# Shaping a nanobody against a DUF1364 protein

An arginine on a helix of this bacterial DUF1364 domain-containing protein sits amid the binding site, between other charged residues and a neighboring loop. All structures and outcomes here are computed, and none has been tested at the bench.

Target: MSKLRQSAKGMPCTLQLECCNHNCETTVLAHIRLGFNAGFGQKPPDHHALFACSDCHDAIDGRTKDYWDYKDLLRGHLRTMDVWVKQGLIKF

Starting nanobody: EVQLVESGGGLVQPGGSLRLSCAASGRTIGIFIHGWFRQAPGKGRELVASIDTLLGDTYYPDSVEGRFTISRDNAKRMVYLQMNSLRAEDTAVYYCAARHEDSPPDEYEYWGQGTQVTVSS

Backbone model:
């Protein structure tokens, strides 16, 4: 799992919400927490994730009142998946 | 309000080199594709380089391939155009531009004010 988490280092934020700080140094692998994942009582797997700067990460985790929509999560995840495929971290 | 600001234009002799810079500021909300366009007097704008700043993919038309190189520094929110082996026909105003990855390749949403590049003896 550390390979997916490491892949976020230095990457642009894939959310770029209004609150985005555009600071690649803060980018982490942010997990996507949908209701189905919460129903298992487990943390989401690292591939249920996207690259987010610290401010966008706080927003989608509900630590701030900044606006976001499930469309933002979907687009951020798809962008992150494209990086993983290009880097060979996910194959199909 | 995203702003793109070009710099680095100027007068250069044929065969010379210039490096253009594009600084991005403000909110670019989901904008990952940057391009450089040029417009010579009496002509339309033409794309001379583009880059996907997330994936790193680049594109160049034949007229500049091998001579121009686009690059980025995501930490500084900068995009660069290195122009080598310059020719008189490269004389134009050069514009930095940006678009969503989902937009048609010729539909850029955000534009700088332009920087003049003049190639003459």

That arginine is the target's R79. Numbering runs sequentially along each chain, without an antibody scheme. Each step makes swaps in the current lead, initially the starting nanobody. Swapped residues belong to the binder, and the residues they touch belong to the target.

## L54F+L55M

In CDR2, L54 rests against P12, T14, R79 and V83, and L55 against D82, V83 and K86. How do other hydrophobic residues fare?

The variant scores below the current lead and has no reliable pose. Shape may matter here as well as hydrophobicity.

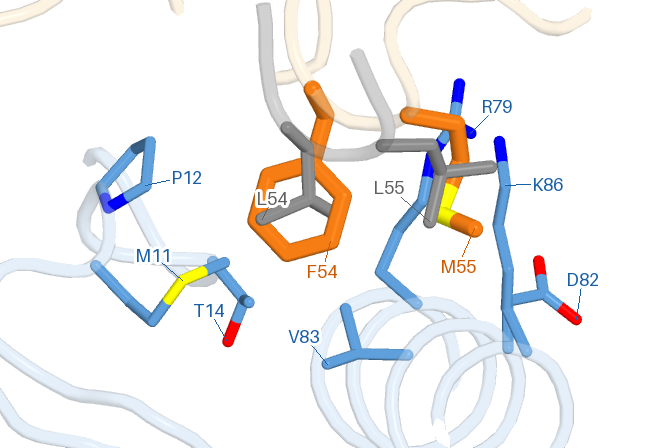
L54F+L55M near P12, R79, V83 and K86, with old side chains gray, new ones orange and target residues blue. Each close-up shows one of several predicted models, with close polar atoms joined by dashes; a bond that most other predictions lack is treated as absent in the text.

## T28V+I29V+I31D+L54D

In CDR1, T28 hydrogen-bonds to Q16, I29 leans on E18 and I31 grazes Q16. What if these change along with L54?

The result scores far below the lead, its placement uncertain. Valine cannot make threonine's side-chain bond, and aspartate probably suits P12 and V83 poorly.

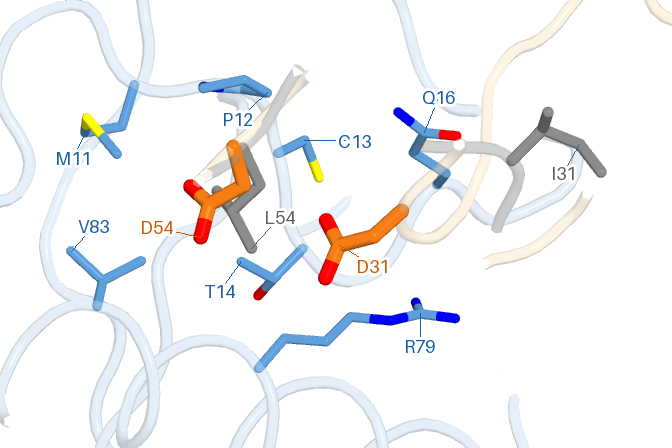
L54D+I31D overlaid on the earlier pose, near P12, Q16 and R79.

## R27V+I29S+G30L+L55F

R27 forms a salt bridge and a backbone bond with E18, I29 also meets E18, and G30 brushes Q16 and R79. What comes of replacing them and L55?

This scores far below the lead, with no dependable pose. Losing the charge facing E18 is one plausible cause among several.

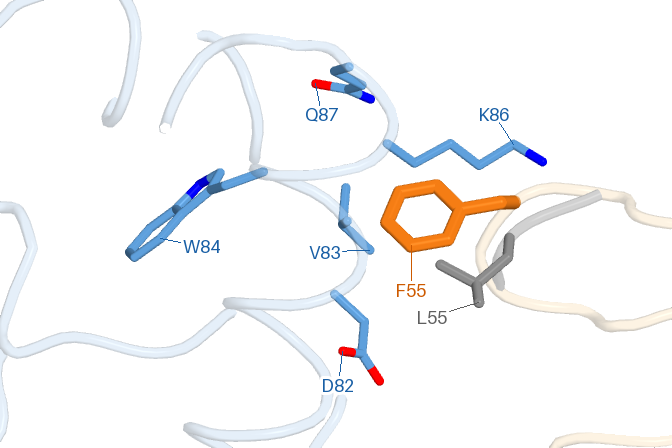
L55F overlaid on the earlier pose, near D82, V83 and K86.

## R27N+D57W

R27 pairs with E18, and CDR2's D57 with K86. What do neutral residues do there?

They score below the lead, and the model cannot settle on a pose. Neither can form a salt bridge, which may explain the drop.

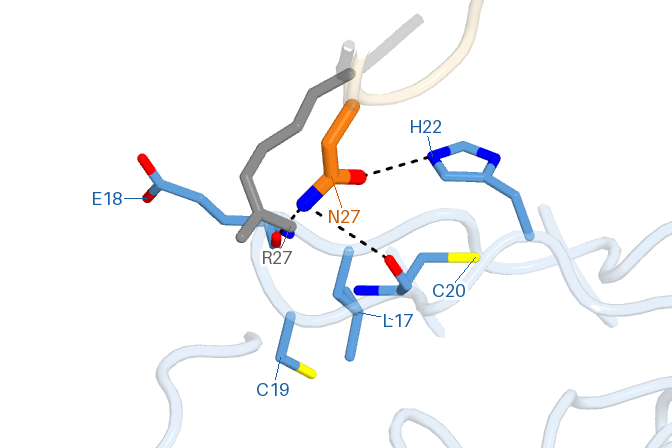
R27N near L17, E18 and H22.

## F32R+L55P

F32 lies against T14, Q16 and R79, while L55 covers the helix at V83. How do arginine and proline compare?

Together they score far below the lead, without a trustworthy pose. Arginine could repel R79, and proline could distort CDR2.

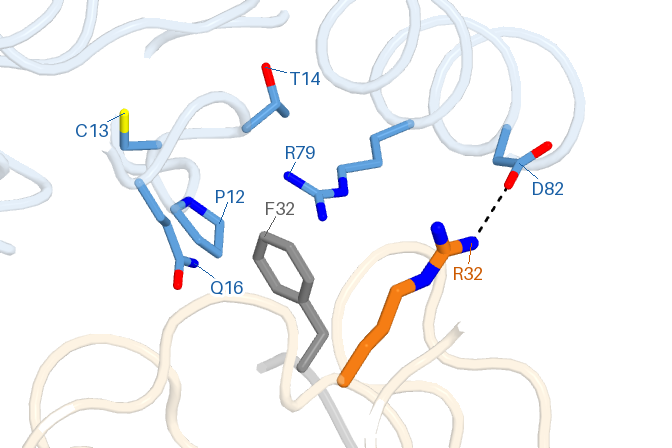
F32R near T14, Q16 and R79.

## T28S+I31V

T28 bonds to Q16, which I31 only skims. What does trimming a methyl group from each do?

The variant scores level with the lead and is set aside. S28 keeps the hydrogen bond and V31 the light touch, so those methyls seem dispensable.

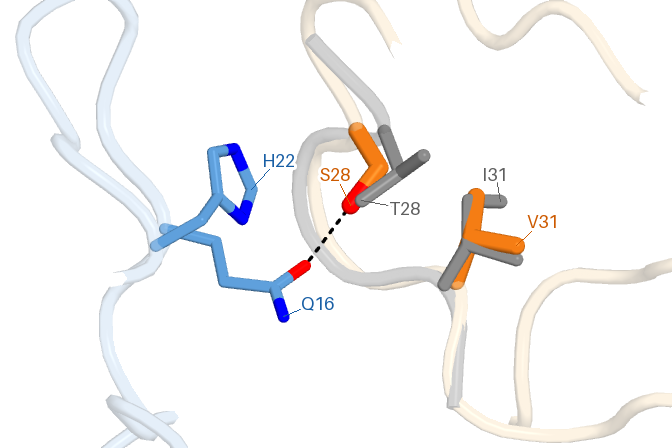
T28S+I31V near Q16 and H22.

## T28S+F32M+L54H+L55W

F32 and both leucines supply much of the packing around R79 and V83. What happens when they change along with T28, the partner of Q16?

The combination scores far below the lead and cannot be placed reliably. Since T28S was tolerated before, the packing swaps are likelier causes.

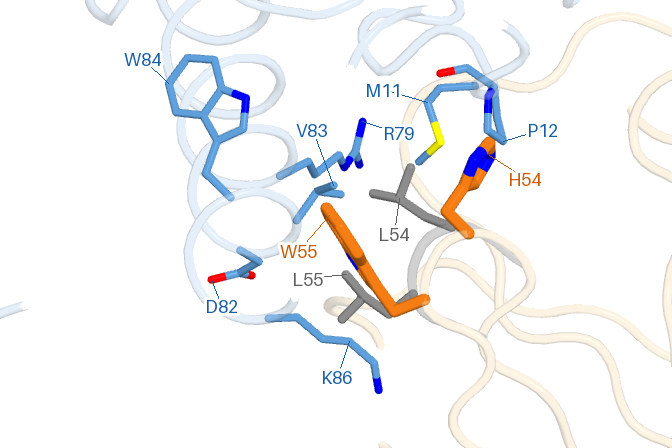
L54H+L55W overlaid on the earlier pose, near P12, V83 and K86.

## G26N+T28S

G26 sits at the fringe of H22, and T28 bonds to Q16. How does this pair fare?

It scores above the lead and replaces it. N26 gains a backbone hydrogen bond with H22, while S28 only brushes Q16 and H22, and R27 loses its packing on E18. The new bond may outweigh those losses, though neither swap is tested alone.

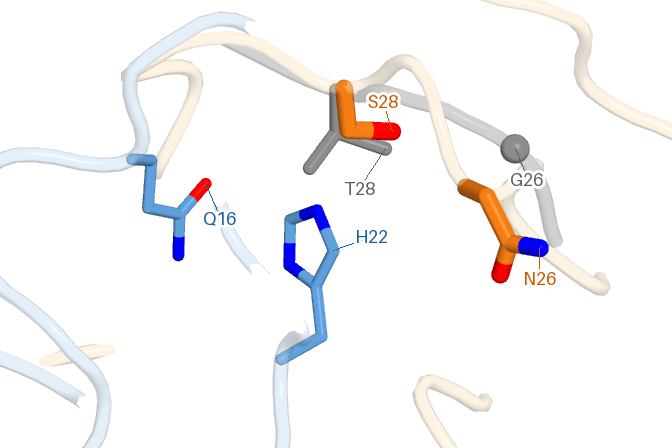
G26N+T28S near Q16 and H22.

## I29L+H100Q

I29 now just skims Q16, and CDR3's H100 skims R75 and R79. Do these edge positions matter?

The swaps score about even with the lead and are dropped. L29 settles against E18 to no evident benefit, and Q100 remains peripheral.

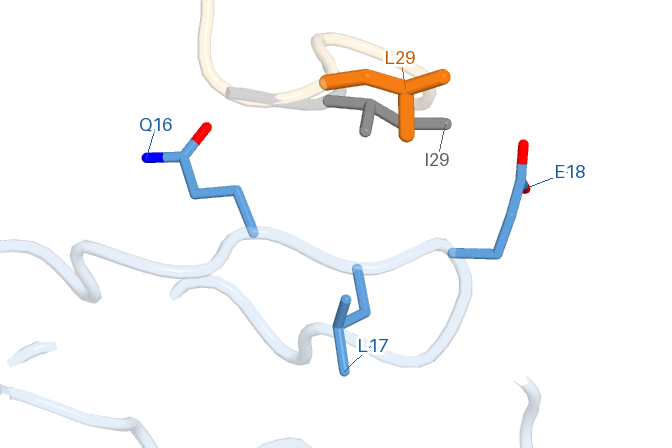
I29L near Q16, L17 and E18.

## G30A+L54F

G30 makes backbone bonds with Q16 and R79, and L54 meets P12, R79 and V83. What does extra bulk do?

It scores below the lead. The pose shifts: F54 adds T14, A30 trades its Q16 bond for packing, and new contacts form elsewhere. However, L55 loses D82 and its bond with K86, and the binder's D102 loses its R75 salt bridge. The larger side chains may push the binder out of register.

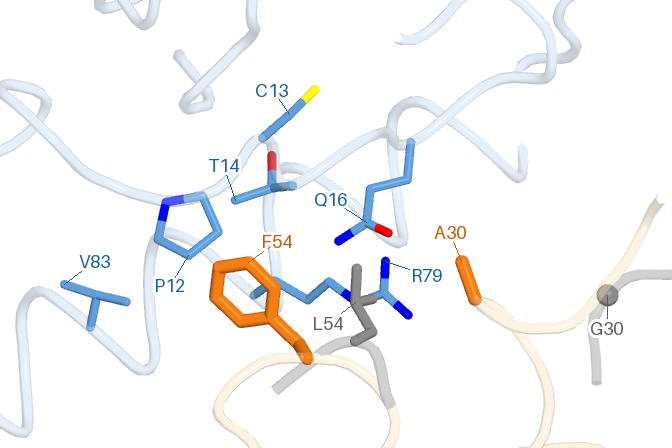
G30A+L54F near P12, Q16 and R79, with the old binder overlaid on the new pose.

## N26G+E101D

N26 bonds with H22, and CDR3's E101 both packs against R79 and pairs with its charge. What follows from shrinking both?

The variant scores above the lead and takes over. D101 keeps the salt bridge and I31 gains a backbone bond with Q16, although the H22 bond and L55's bond with K86 disappear. The shorter acid may seat the loops better, but the contacts leave that open.

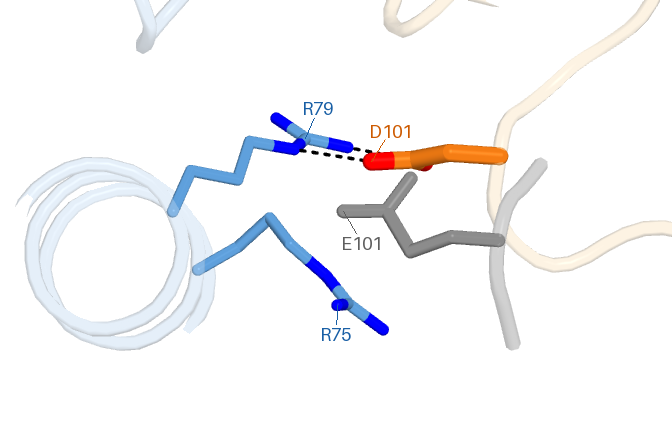
E101D near R75 and R79.

## G30V+L54W

G30 bonds to Q16 through the backbone, and L54 nestles among P12, T14, R79 and V83. How do valine and tryptophan fare?

They score far below the lead, and no convincing pose emerges. Crowding is plausible, as with the earlier enlargements here.

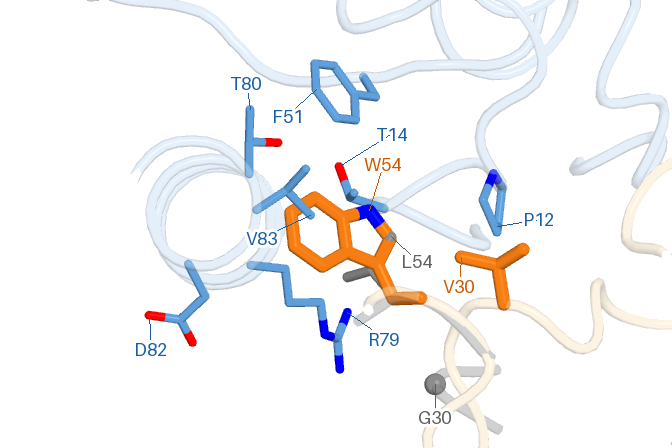
G30V+L54W overlaid on the earlier pose, near P12, R79 and V83.

## T53I+D102E

T53 in CDR2 hardly reaches P12, while D102 forms a salt bridge with R75. What do a hydrophobic residue and a longer acid bring?

This pair scores above the lead and is carried forward. I53 stays marginal and E102 keeps the bridge, so the contacts do not explain the gain.

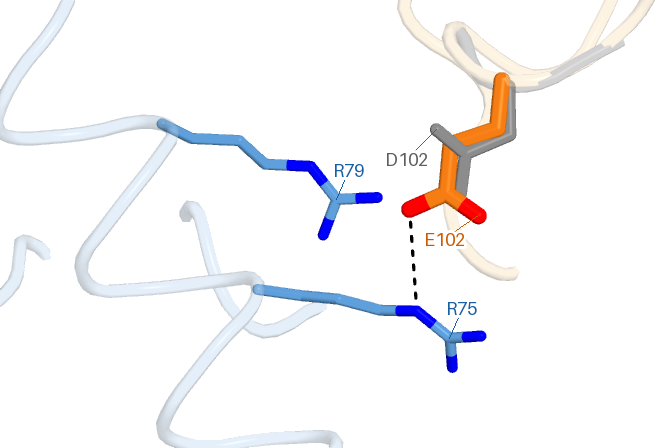
D102E near R75 and R79.

## I29L+I31V+L55T+E102D

I29 grazes Q16, I31 bonds with it through the backbone, L55 covers D82 and V83, and E102 pairs with R75. What is the net effect of changing all four?

The design scores roughly the same as the lead, which stays. T55 keeps both contacts, L29 reaches E18, S28 bonds with H22 and D57 packs against K86. These gains may offset the lost bond at position 31 and the lost bridge at 102.

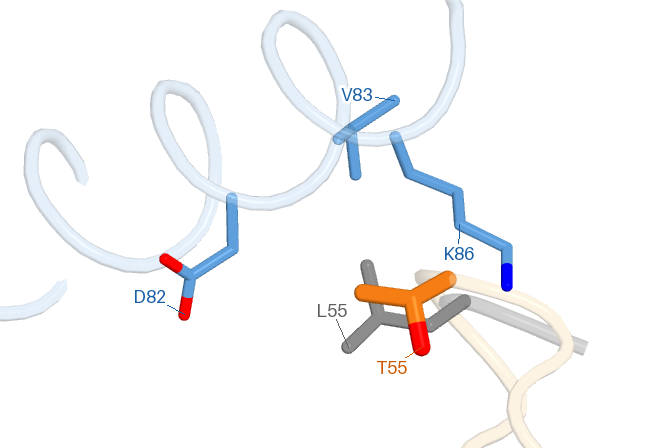
L55T near D82, V83 and K86.

## I31L+L54I+H100Y+E102D

I31 bonds with Q16, L54 spans the target's loop and helix, H100 brushes R79 and E102 pairs with R75. How do their replacements do?

They score far below the lead. I54 retains only P12, L31 and Y100 find no lasting contact, and G30 loses its Q16 bond. D102 keeps the bridge and new contacts appear elsewhere, so the loosened center is the likelier problem.

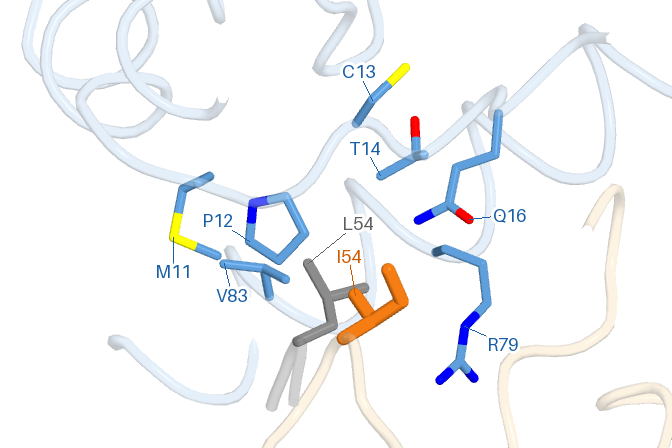
L54I near P12, T14, R79 and V83.

## G26P+L55F

G26 lightly touches H22, and L55 lies on D82 and V83. What do two rings change?

The variant scores far below the lead. P26 bonds with H22 through the backbone and F55 adds K86, but S28 and I31 lose their Q16 bonds and F32 leaves T14. Either swap might pull CDR1 out of place.

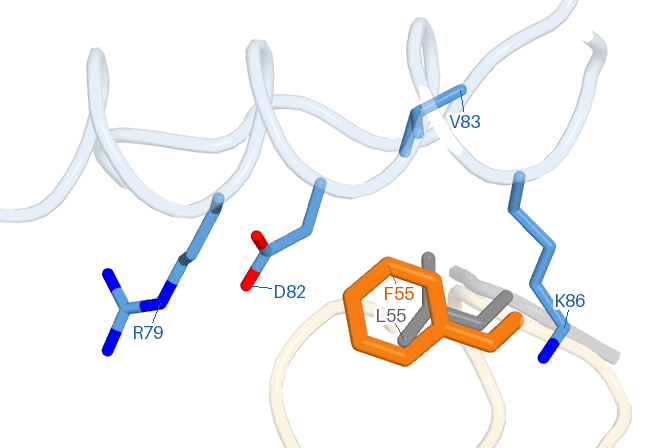
L55F near D82, V83 and K86.

## G26L+F32Q

G26 borders H22, and F32 packs against T14, Q16 and R79. How do leucine and glutamine compare?

This design scores far below the lead. L26 has no stable partner, Q32 merely grazes R79, and I31 loses its Q16 bond. Glutamine probably cannot replace the ring's broad packing surface.

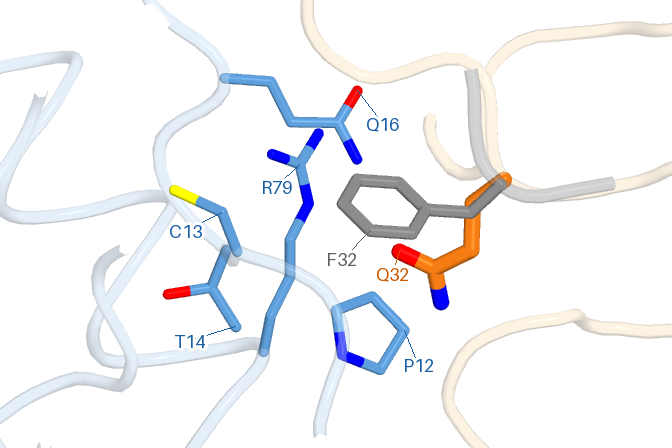
F32Q near T14, Q16 and R79.

## I29Y+I31V+I53L+L55T

I29 skims Q16, I31 bonds with it, I53 skims P12, and L55 rests on D82 and V83. Where does this combination land?

It scores above the lead and succeeds it. T55 adds K86, D57 packs against K86 too, and S28 bonds with H22, while L54 loses V83. Y29, V31 and L53 touch the target only lightly. Small, polar threonine may suit the charged helix surface, but I31V+L55T also featured in a level step, so the credit remains shared.

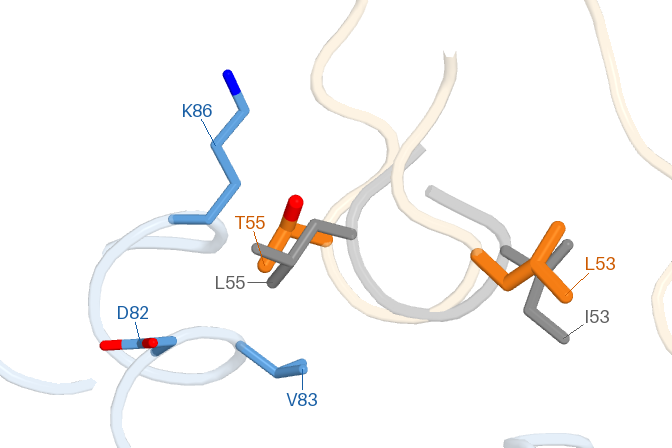
I53L+L55T near D82, V83 and K86.

## The resulting design

That lead is the best overall. It carries T28S+I29Y+I31V+T53L+L55T+E101D+D102E, scores far above the start and has a confidently predicted interface.

Final nanobody: EVQLVESGGGLVQPGGSLRLSCAASGRSYGVFIHGWFRQAPGKGRELVASIDLLTGDTYYPDSVEGRFTISRDNAKRMVYLQMNSLRAEDTAVYYCAARHDESPPDEYEYWGQGTQVTVSS

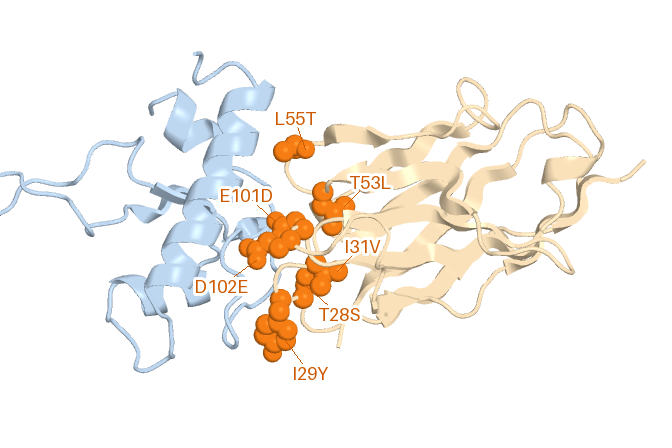
The final complex, with target pale blue, binder pale orange and side chains that differ from the start as orange spheres.

## What does this target want from a binder?

The predictions favor a close-fitting hydrophobic center: the binder's F32 against Q16 and R79, and L54 against P12, T14 and R79. Beside it, glycine at 30 and a small hydroxyl side chain at 28 support hydrogen bonds with Q16. Leucine or threonine at 55 covers D82 and V83.

Around that center, they favor complementary charges: the binder's R27, D57, D101 and E102 face the target's E18, K86, R79 and R75, respectively. The framework's N74 and R77 add packing on the target's P12 and H22, while binder positions 29 and 53 accept some variety.

The models argue against replacing F32 or L54, enlarging G30, putting a ring at 55 or removing R27's charge. Every such variant scores below its lead, although each carries several swaps, so no single one can take the blame.